# An antibody against an aromatic patch on a CdiI immunity protein

How does an antibody grip a surface made of aromatic rings, leucines and a stretch of exposed backbone? It has to fit the greasy side chains closely while finding partners for the polar groups among them. That was the problem posed by this site on a CdiI immunity protein domain-containing protein from Pseudomonas.

The target: MNPPLTELQQFFGGYFNQDWLEDHPTADNVIDSFLTDSDEDTIIIVKTEILELIASYTNEVNLQKNLLEEQYCFYYYPFEWTSGLSWLRHIVSKFDSHLLNARAKAERRT

The starting antibody Fv: VH: EVQLVESGGGLVQPGGSLRLSCAASGFTFSDYPIHWVRQAPGKGLEWLGEIYAKSGKIDYADSVKGRFTISADTSKNTAYLQMNSLRAEDTAVYYCARLRGLTLPIALEYWGQGTLVTVSS VL: DIQMTQSPSSLSASVGDRVTITCRASQDILNFLAWYQQKPGKAPKLLIYSANKLASGVPSRFSGSGSGTDFTLTISSLQPEDFATYYCQQGLNNLLTFGQGTKVEIK

Predicted structure:
């Protein structure tokens, strides 16, 4: 029995699958699509798993291999980013901005 | 329609310099890496390097590091290959090519027709 | 760098023949292998990517197989327009490398 996919695997493998360019022209569009599609709890779980990935990898070659072979990410980030860590921190930054805006919007309603 | 057109090839003496151009059309130039590939007469394909104008990232093959410089002018939708200290073994047809996209596998879907560089005294 | 080795370097074949060309990578490249066709005086044309996926407009007589380090391009019934040189290319990373090529000639 294969283990169920983690939330991180579902993010990278689902949104950055081998055909991701058919849906979105850029990686940031893909990330924005995930943020639009997902509830806050899911975004927080994925963010936590990204932070754990960042903490676990100090070697760029090993991180790149993990993103492809364990997370099933088909986006080739080395064209745009100096390192996988720099791209992962960018994702976290986008998640944080989204969560902050959602909280501010909810507070105005109350 | 995606099109790539190389220009600037010609005859040059050993030790000389030459700048090749790759004029692109039919796509957003800054969204795709542009690759340079050469082919010596009767020989195989040799990748030389690439530029991704959006990020400014440039990569070179070890065989040409220090002698060749890749650049781009996004206002002209053009990539450049500056070749210095040319040698007879640099004689080749030079192609520019574009990826399918920023996705694995990395594959060159669109190619120009090439421009011939001849290095001879 | 990932070295790509093709065999044979050339072959002679007749129209209608089944042609098989092999490509070996110096390390595991998963299924990230592309094949190109090049006719004299022309730029290369992408035939296959991801080891077995046909590029747009490529006839179904072309097929690819393999994963890891060993890959095969097959032409099931050679046509007159298929006499060309074929190259494999690893697509795992941006330091692209090509095989040395296989020339398919008229017997």
């Amino acid at each position: 029995m294969n283990p169920p996919l983690t939330e991180l695997q579902q993010f990278f493998g689902g949104y950055f699958n081998q055909d991701w360019l058919e849906d979105h022209p850029t990686a940031d569009n893909v990330i924005d699509s995930f943020l639009t599609d997902s509830d806050e709890d899911t975004i927080i779980i994925v963010k936590t798993e990204i932070l754990e990935l960042i903490a676990s990898y100090t070697n760029e070659v090993n991180l790149q291999k993990n993103l492809l072979e364990e997370q099933y990410c088909f986006y080739y980030y080395p064209f745009e980013w100096t390192s996988g860590l720099s791209w992962l921190r960018h994702i976290v930054s986008k998640f944080d901005s989204h969560l902050l805006n959602a909280r501010a919007k909810a507070e105005r309603r109350t | 329609e995606v099109q790539l057109v190389e220009s600037g090839g010609g005859l040059v003496q050993p030790g000389g310099s030459l700048r090749l151009s790759c004029a692109a059309s039919g796509f957003t130039f800054s969204d795709y890496p542009i690759h340079w590939v050469r082919q010596a007469p009767g020989k195989g394909l040799e990748w030389l390097g690439e530029i991704y104008a959006k990020s400014g990232k440039i990569d070179y093959a070890d065989s040409v590091k220090g002698r060749f410089t890749i650049s781009a002018d996004t206002s002209k939708n053009t990539a450049y290959l500056q070749m210095n200290s040319l040698r007879a073994e640099d004689t080749a047809v030079y192609y520019c090519a574009r990826l399918r996209g920023l996705t694995l596998p990395i594959a060159l879907e669109y190619w120009g027709q090439g421009t011939l560089v001849t290095v001879s005294s | 760098d990932i070295q790509m080795t093709q065999s044979p370097s050339s072959l002679s074949a007749s129209v209608g023949d089944r042609v098989t060309i092999t490509c070996r990578a110096s390390q595991d490249i998963l299924n990230f292998l592309a094949w190109y066709q090049q006719k004299p005086g022309k730029a290369p044309k992408l035939l296959i990517y991801s080891a077995n996926k046909l590029a747009s407009g490529v006839p179904s007589r072309f097929s690819g197989s393999g994963s890891g380090t060993d890959f095969t391009l097959t032409i099931s019934s050679l046509q007159p327009e298929d006499f060309a040189t074929y190259y494999c290319q690893q697509g795992l990373n941006n330091l692209l490398t090509f095989g040395q090529g296989t020339k398919v000639e008229i017997k």

All structures and binding changes here came from computer prediction, with nothing measured at the bench. Numbering runs sequentially along each chain. Antibody residues are marked heavy or light, and the rest belong to the target.

At the start, all three heavy-chain CDR loops gathered around F79. CDR-H3 also ran along F74 to Y76, making backbone hydrogen bonds, while the light chain touched L68, F74, Y76 and F79. Each variant was compared with its parent, the best design up to that point.

## Around Y76 and F79

Heavy I106L scored far above the starting design. Both side chains lay against Y76 and F79, and heavy S55 lost a contact with E80, so the contacts did not explain the gain. Leucine branches farther from the backbone, which may have suited the two rings better. This variant became the parent.

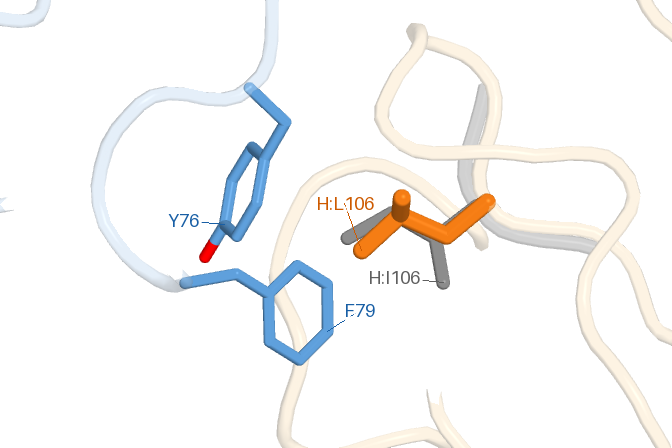
Heavy I106L beside Y76 and F79, with the old side chain gray, the new one orange and target residues blue. Each close-up shows one of several predicted models, with close polar atoms joined by dashes; some don't hold up in repeat predictions, and the text doesn't count them.

For light L92F, in CDR-L3, the predicted effect was negative. Leucine had brushed L68 and Y76, whereas phenylalanine only grazed Y76. The extra bulk bought no packing, and the leucine stayed.

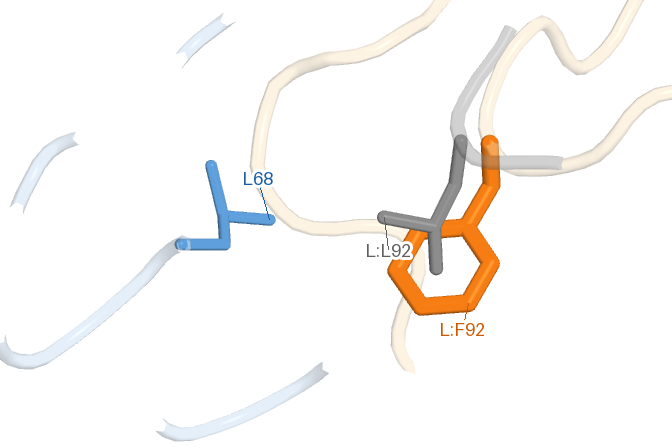
Light L92F near L68.

Heavy Y52W with light L30V scored far below the parent. The model could not place this antibody reliably. In the parent, heavy Y52 had rested on F79 and hydrogen-bonded to E80, and light L30 had reached L68 and E69. Tryptophan lacks the hydroxyl and valine is shorter, so either could have been responsible.

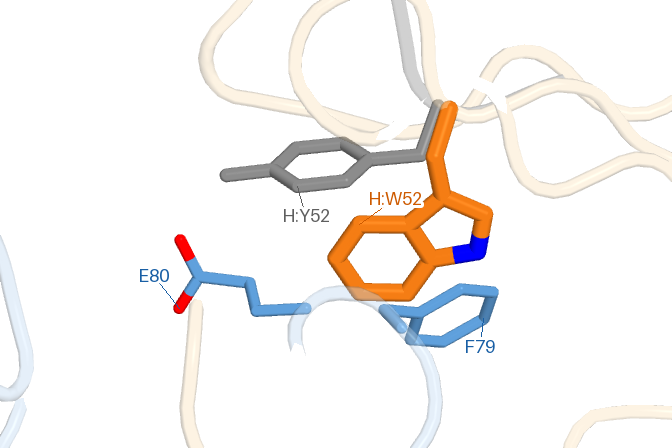
Heavy Y52W near F79 and E80, laid onto the parent's pose.

The predicted effect of heavy Y52K with heavy L106V was strongly negative, and the binding mode became uncertain. Lysine might have paired with E80, but it offered no ring to F79. Valine, meanwhile, had less reach toward Y76 and F79 than leucine.

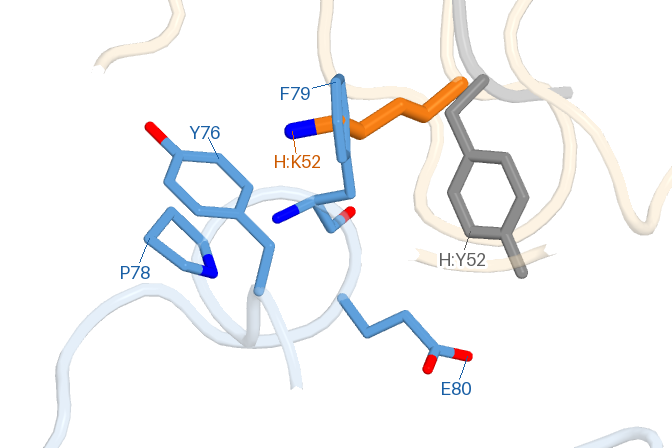
Heavy Y52K near P78, F79 and E80, superimposed on the parent's pose.

## The F74 backbone and its neighbors

Heavy L104P with light L92F fell far below the parent, with no trustworthy structure. Heavy L104 had contacted L68 and Y76 and shared a backbone hydrogen bond with F74. Proline has no amide hydrogen and restricts the loop, so it plausibly disrupted that pairing, although light L92F was already unfavorable alone.

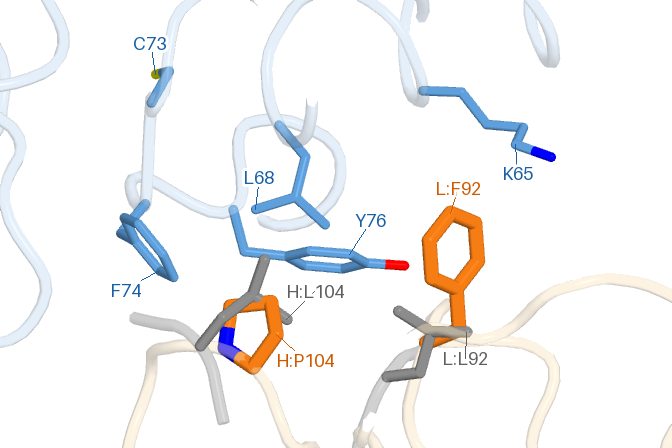
Heavy L104P and light L92F with L68, F74 and Y76.

For heavy Y52L, heavy T103S and light L92Y together, the predicted effect was negative. Heavy L52 kept F79 but lost E80, which formed a salt bridge with heavy K54. Heavy S103 held on to W20 and L21 but missed threonine's hydrogen bond to the F74 backbone. Light Y92 made only glancing contacts. Either lost hydrogen bond may have mattered.

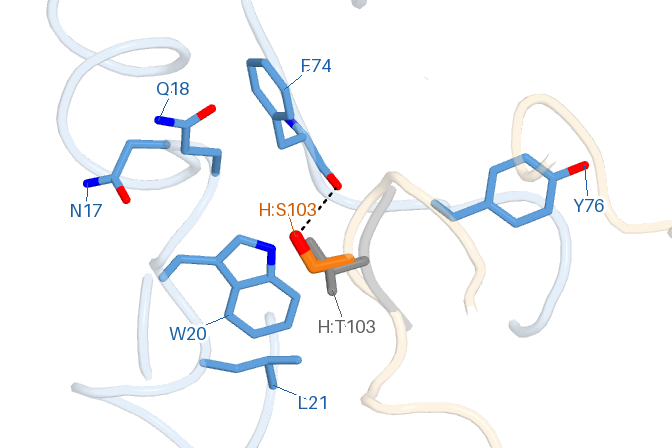
Heavy T103S among W20, L21 and F74.

## The F79 pocket and the edges of the site

Heavy P33I, heavy L99T and light N93S together scored far below the parent. Heavy I33 still met F79, but the smaller, polar heavy T99 no longer did. Light S93 lost a faint touch on Y76, and light N94 lost its backbone hydrogen bond to that residue. A thinner hydrophobic wall around F79 was one plausible cause.

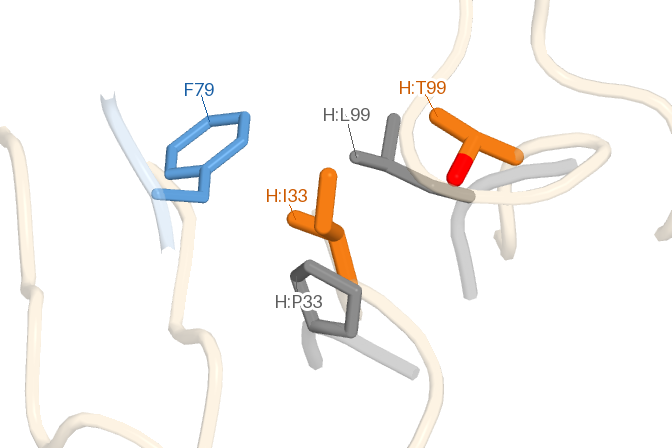
Heavy P33I and L99T around F79.

Heavy G101V alone had a strongly negative predicted effect. The glycine had only skimmed L21, yet with valine the model found no dependable pose. CDR-H3 probably needed either the space or the backbone angles that glycine allows.

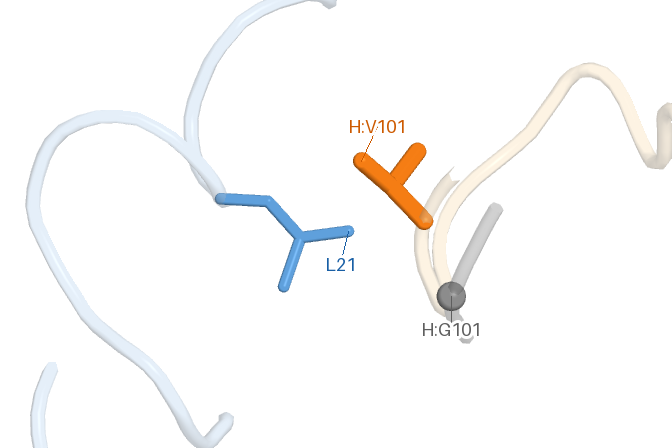
Heavy G101V near L21, laid onto the parent's pose.

With heavy Y52I, L99I and L106I, the design scored far below the parent. All three positions had touched F79, and the new complex could not be modelled with confidence. This variant undid the favorable leucine at heavy 106 and removed the tyrosine's hydroxyl, so it said little about heavy L99I itself.

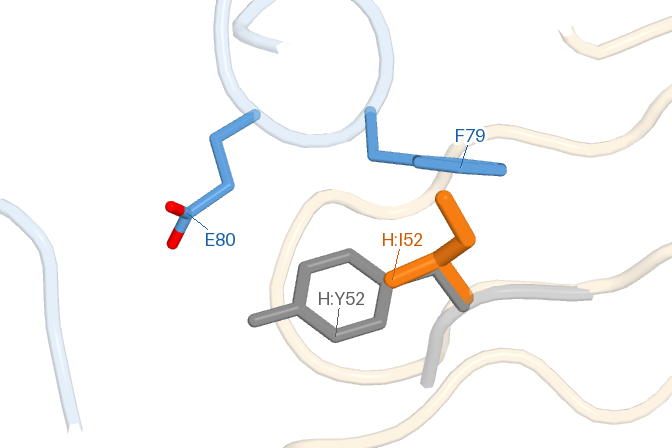
Heavy Y52I near F79 and E80, overlaid on the parent's pose.

The predicted effect of light N93W was strongly negative. Asparagine had sat at the fringe of Y76, while tryptophan lay against Q64 instead. A new contact was therefore no guarantee of improvement, perhaps because the large ring strained CDR-L3.

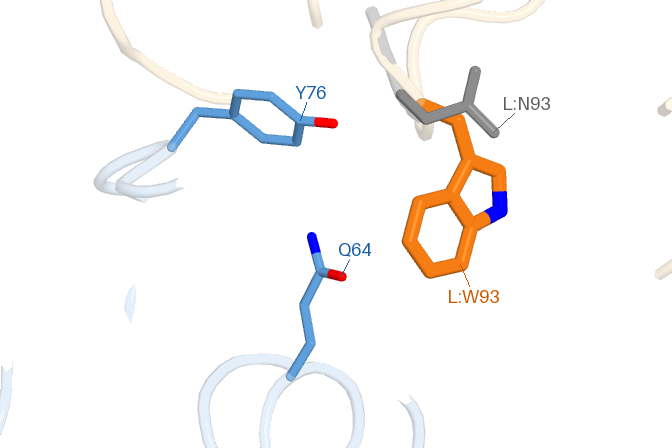
Light N93W with Q64 and Y76.

## The L68 face and CDR-H3

Heavy L106G, light F32S and light L92V together came in far below the parent, leaving the pose unresolved. Heavy L106 had covered Y76 and F79, and light F32 had covered L68 and F74. All three changes removed hydrophobic surface, probably too much for so greasy a site.

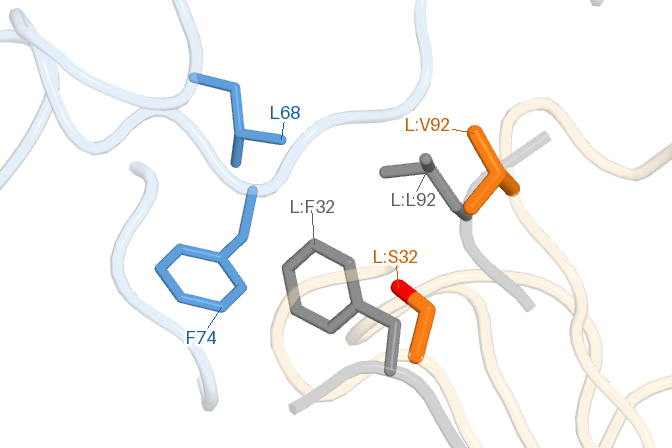
Light F32S and L92V near L68 and F74, laid onto the parent's pose.

Heavy T103S, L104Y and E109L together scored above the parent. Heavy Y104 kept the leucine's contacts and backbone bond, added packing against F74 and Y75, and hydrogen-bonded to Q64. This time heavy S103 preserved all of threonine's interactions. Heavy 109 stayed clear of the target, and light N94 lost a hydrogen bond to Y76. The tyrosine seemed the likeliest contributor, though it was not tested alone. All three changes were carried forward.

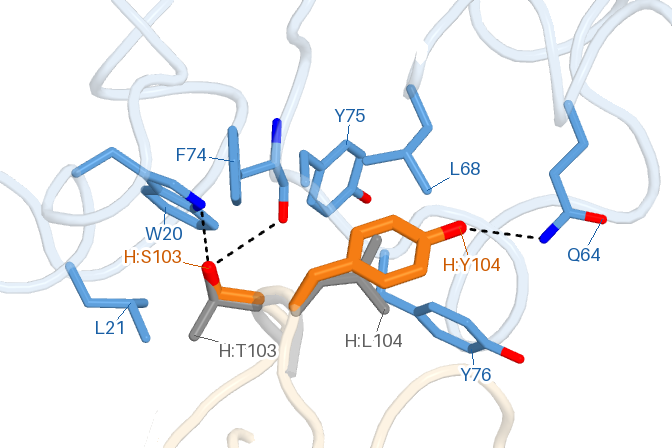
Heavy L104Y and T103S with W20, L21, Q64, L68 and F74 to Y76.

For heavy L99I with heavy A107F, the predicted effect was positive. Isoleucine met F79 as leucine had, and heavy 107 made no lasting target contact before or after. Light N94 regained its hydrogen bond to Y76, while light K53 lost a salt bridge with D19. The contacts gave no clear explanation, though the loop may have been better supported. This became the new parent.

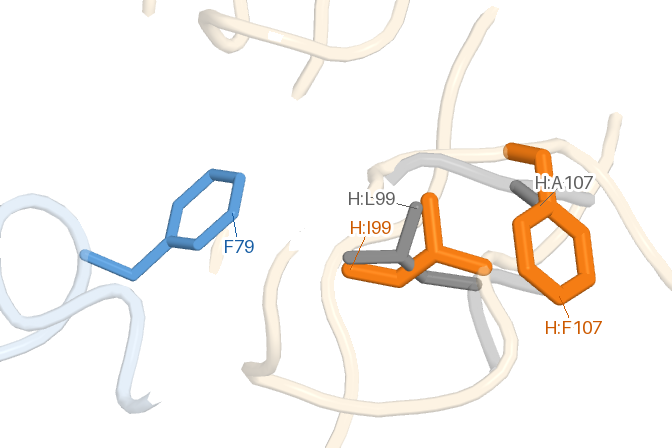
Heavy L99I and A107F, shown with F79.

Heavy Y52F, heavy Y104V and light F32L together scored far below that parent. Heavy F52 kept its packing but lost the hydrogen bond to E80. Heavy V104 retained the backbone pairing with F74 but gave up Q64, L68 and Y75, and light L32 only brushed the residues that phenylalanine had covered. Light N94 also lost a bond to Y76. A new hydrogen bond from light S50 to Q18 apparently could not compensate.

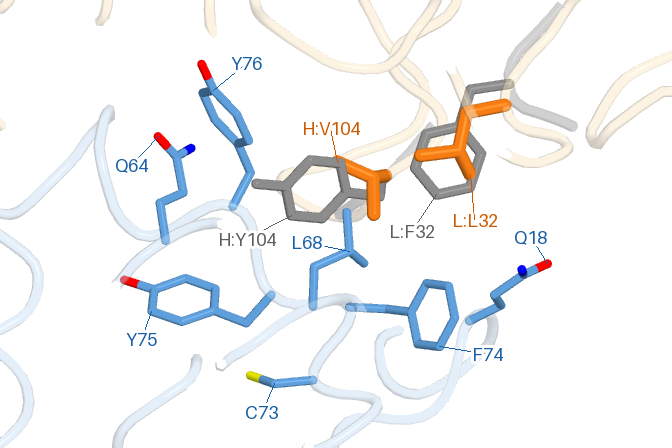
Heavy Y104V and light F32L with Q18, Q64, L68 and F74 to Y76.

## Beside E80, L21 and L68

Heavy S55A with heavy R100L scored about level with the parent. Alanine gave up a hydrogen bond to the F79 backbone, while leucine made firmer contact with L21 than arginine had. The effects may have cancelled, or both may have been small. The parent was kept.

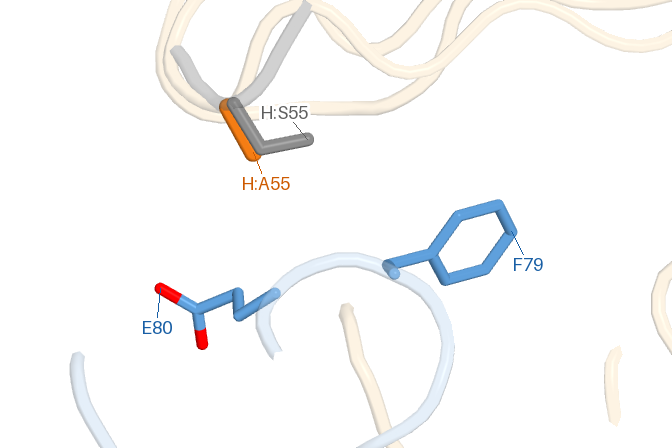
Heavy S55A beside F79 and E80.

For heavy P33D, light F32M and light L92A, the predicted effect was strongly negative, and no reliable pose emerged. Aspartate put a charge where proline had met F79, methionine replaced the ring against L68 and F74, and alanine shortened a peripheral side chain. Their separate costs could not be told apart.

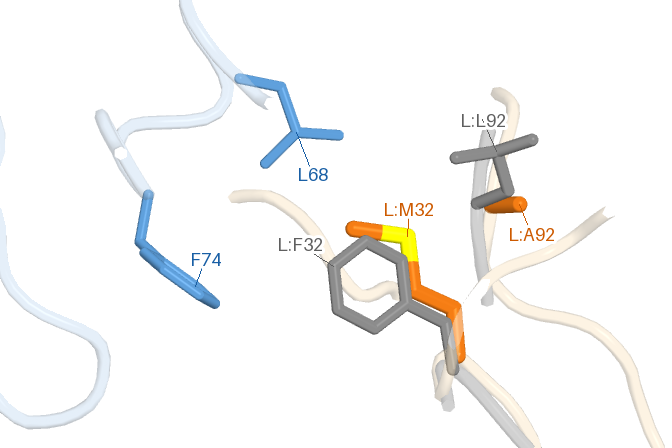
Light F32M and L92A near L68 and F74, superimposed on the parent's pose.

## What this target asks of a binder

The best design carried heavy L99I, T103S, L104Y, I106L, A107F and E109L. It scored far above the start, with a confidently predicted interface.

Its sequence: VH: EVQLVESGGGLVQPGGSLRLSCAASGFTFSDYPIHWVRQAPGKGLEWLGEIYAKSGKIDYADSVKGRFTISADTSKNTAYLQMNSLRAEDTAVYYCARIRGLSYPLFLLYWGQGTLVTVSS VL: DIQMTQSPSSLSASVGDRVTITCRASQDILNFLAWYQQKPGKAPKLLIYSANKLASGVPSRFSGSGSGTDFTLTISSLQPEDFATYYCQQGLNNLLTFGQGTKVEIK

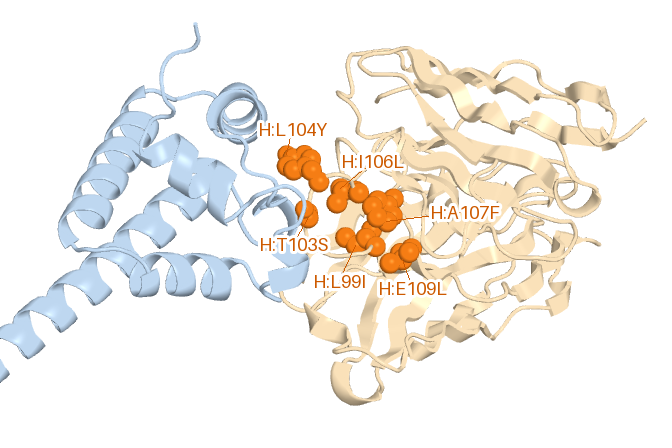
The final complex, with the target pale blue, the antibody pale orange and side chains that differ from the start as orange spheres.

The predictions favored a close hydrophobic enclosure for F79, including proline at heavy 33, isoleucine or leucine at heavy 99, and, most clearly, leucine at heavy 106. They favored backbone pairing from heavy 102 and 104 to Y76 and F74, with glycine at heavy 101 and a small hydroxyl side chain at heavy 103 for W20. Light N94 supplied further hydrogen bonds to Y76.

Rings were preferred at three positions: tyrosine at heavy 52 for F79 and E80, tyrosine at heavy 104 for the patch from Q64 to Y76, and phenylalanine at light 32 for L68 and F74. That evidence came from combined changes and was therefore less certain.

The predictions argued against large rings at light 92 and 93, valine at heavy 101, proline at heavy 104, and small or charged replacements for the hydrophobic residues around F79.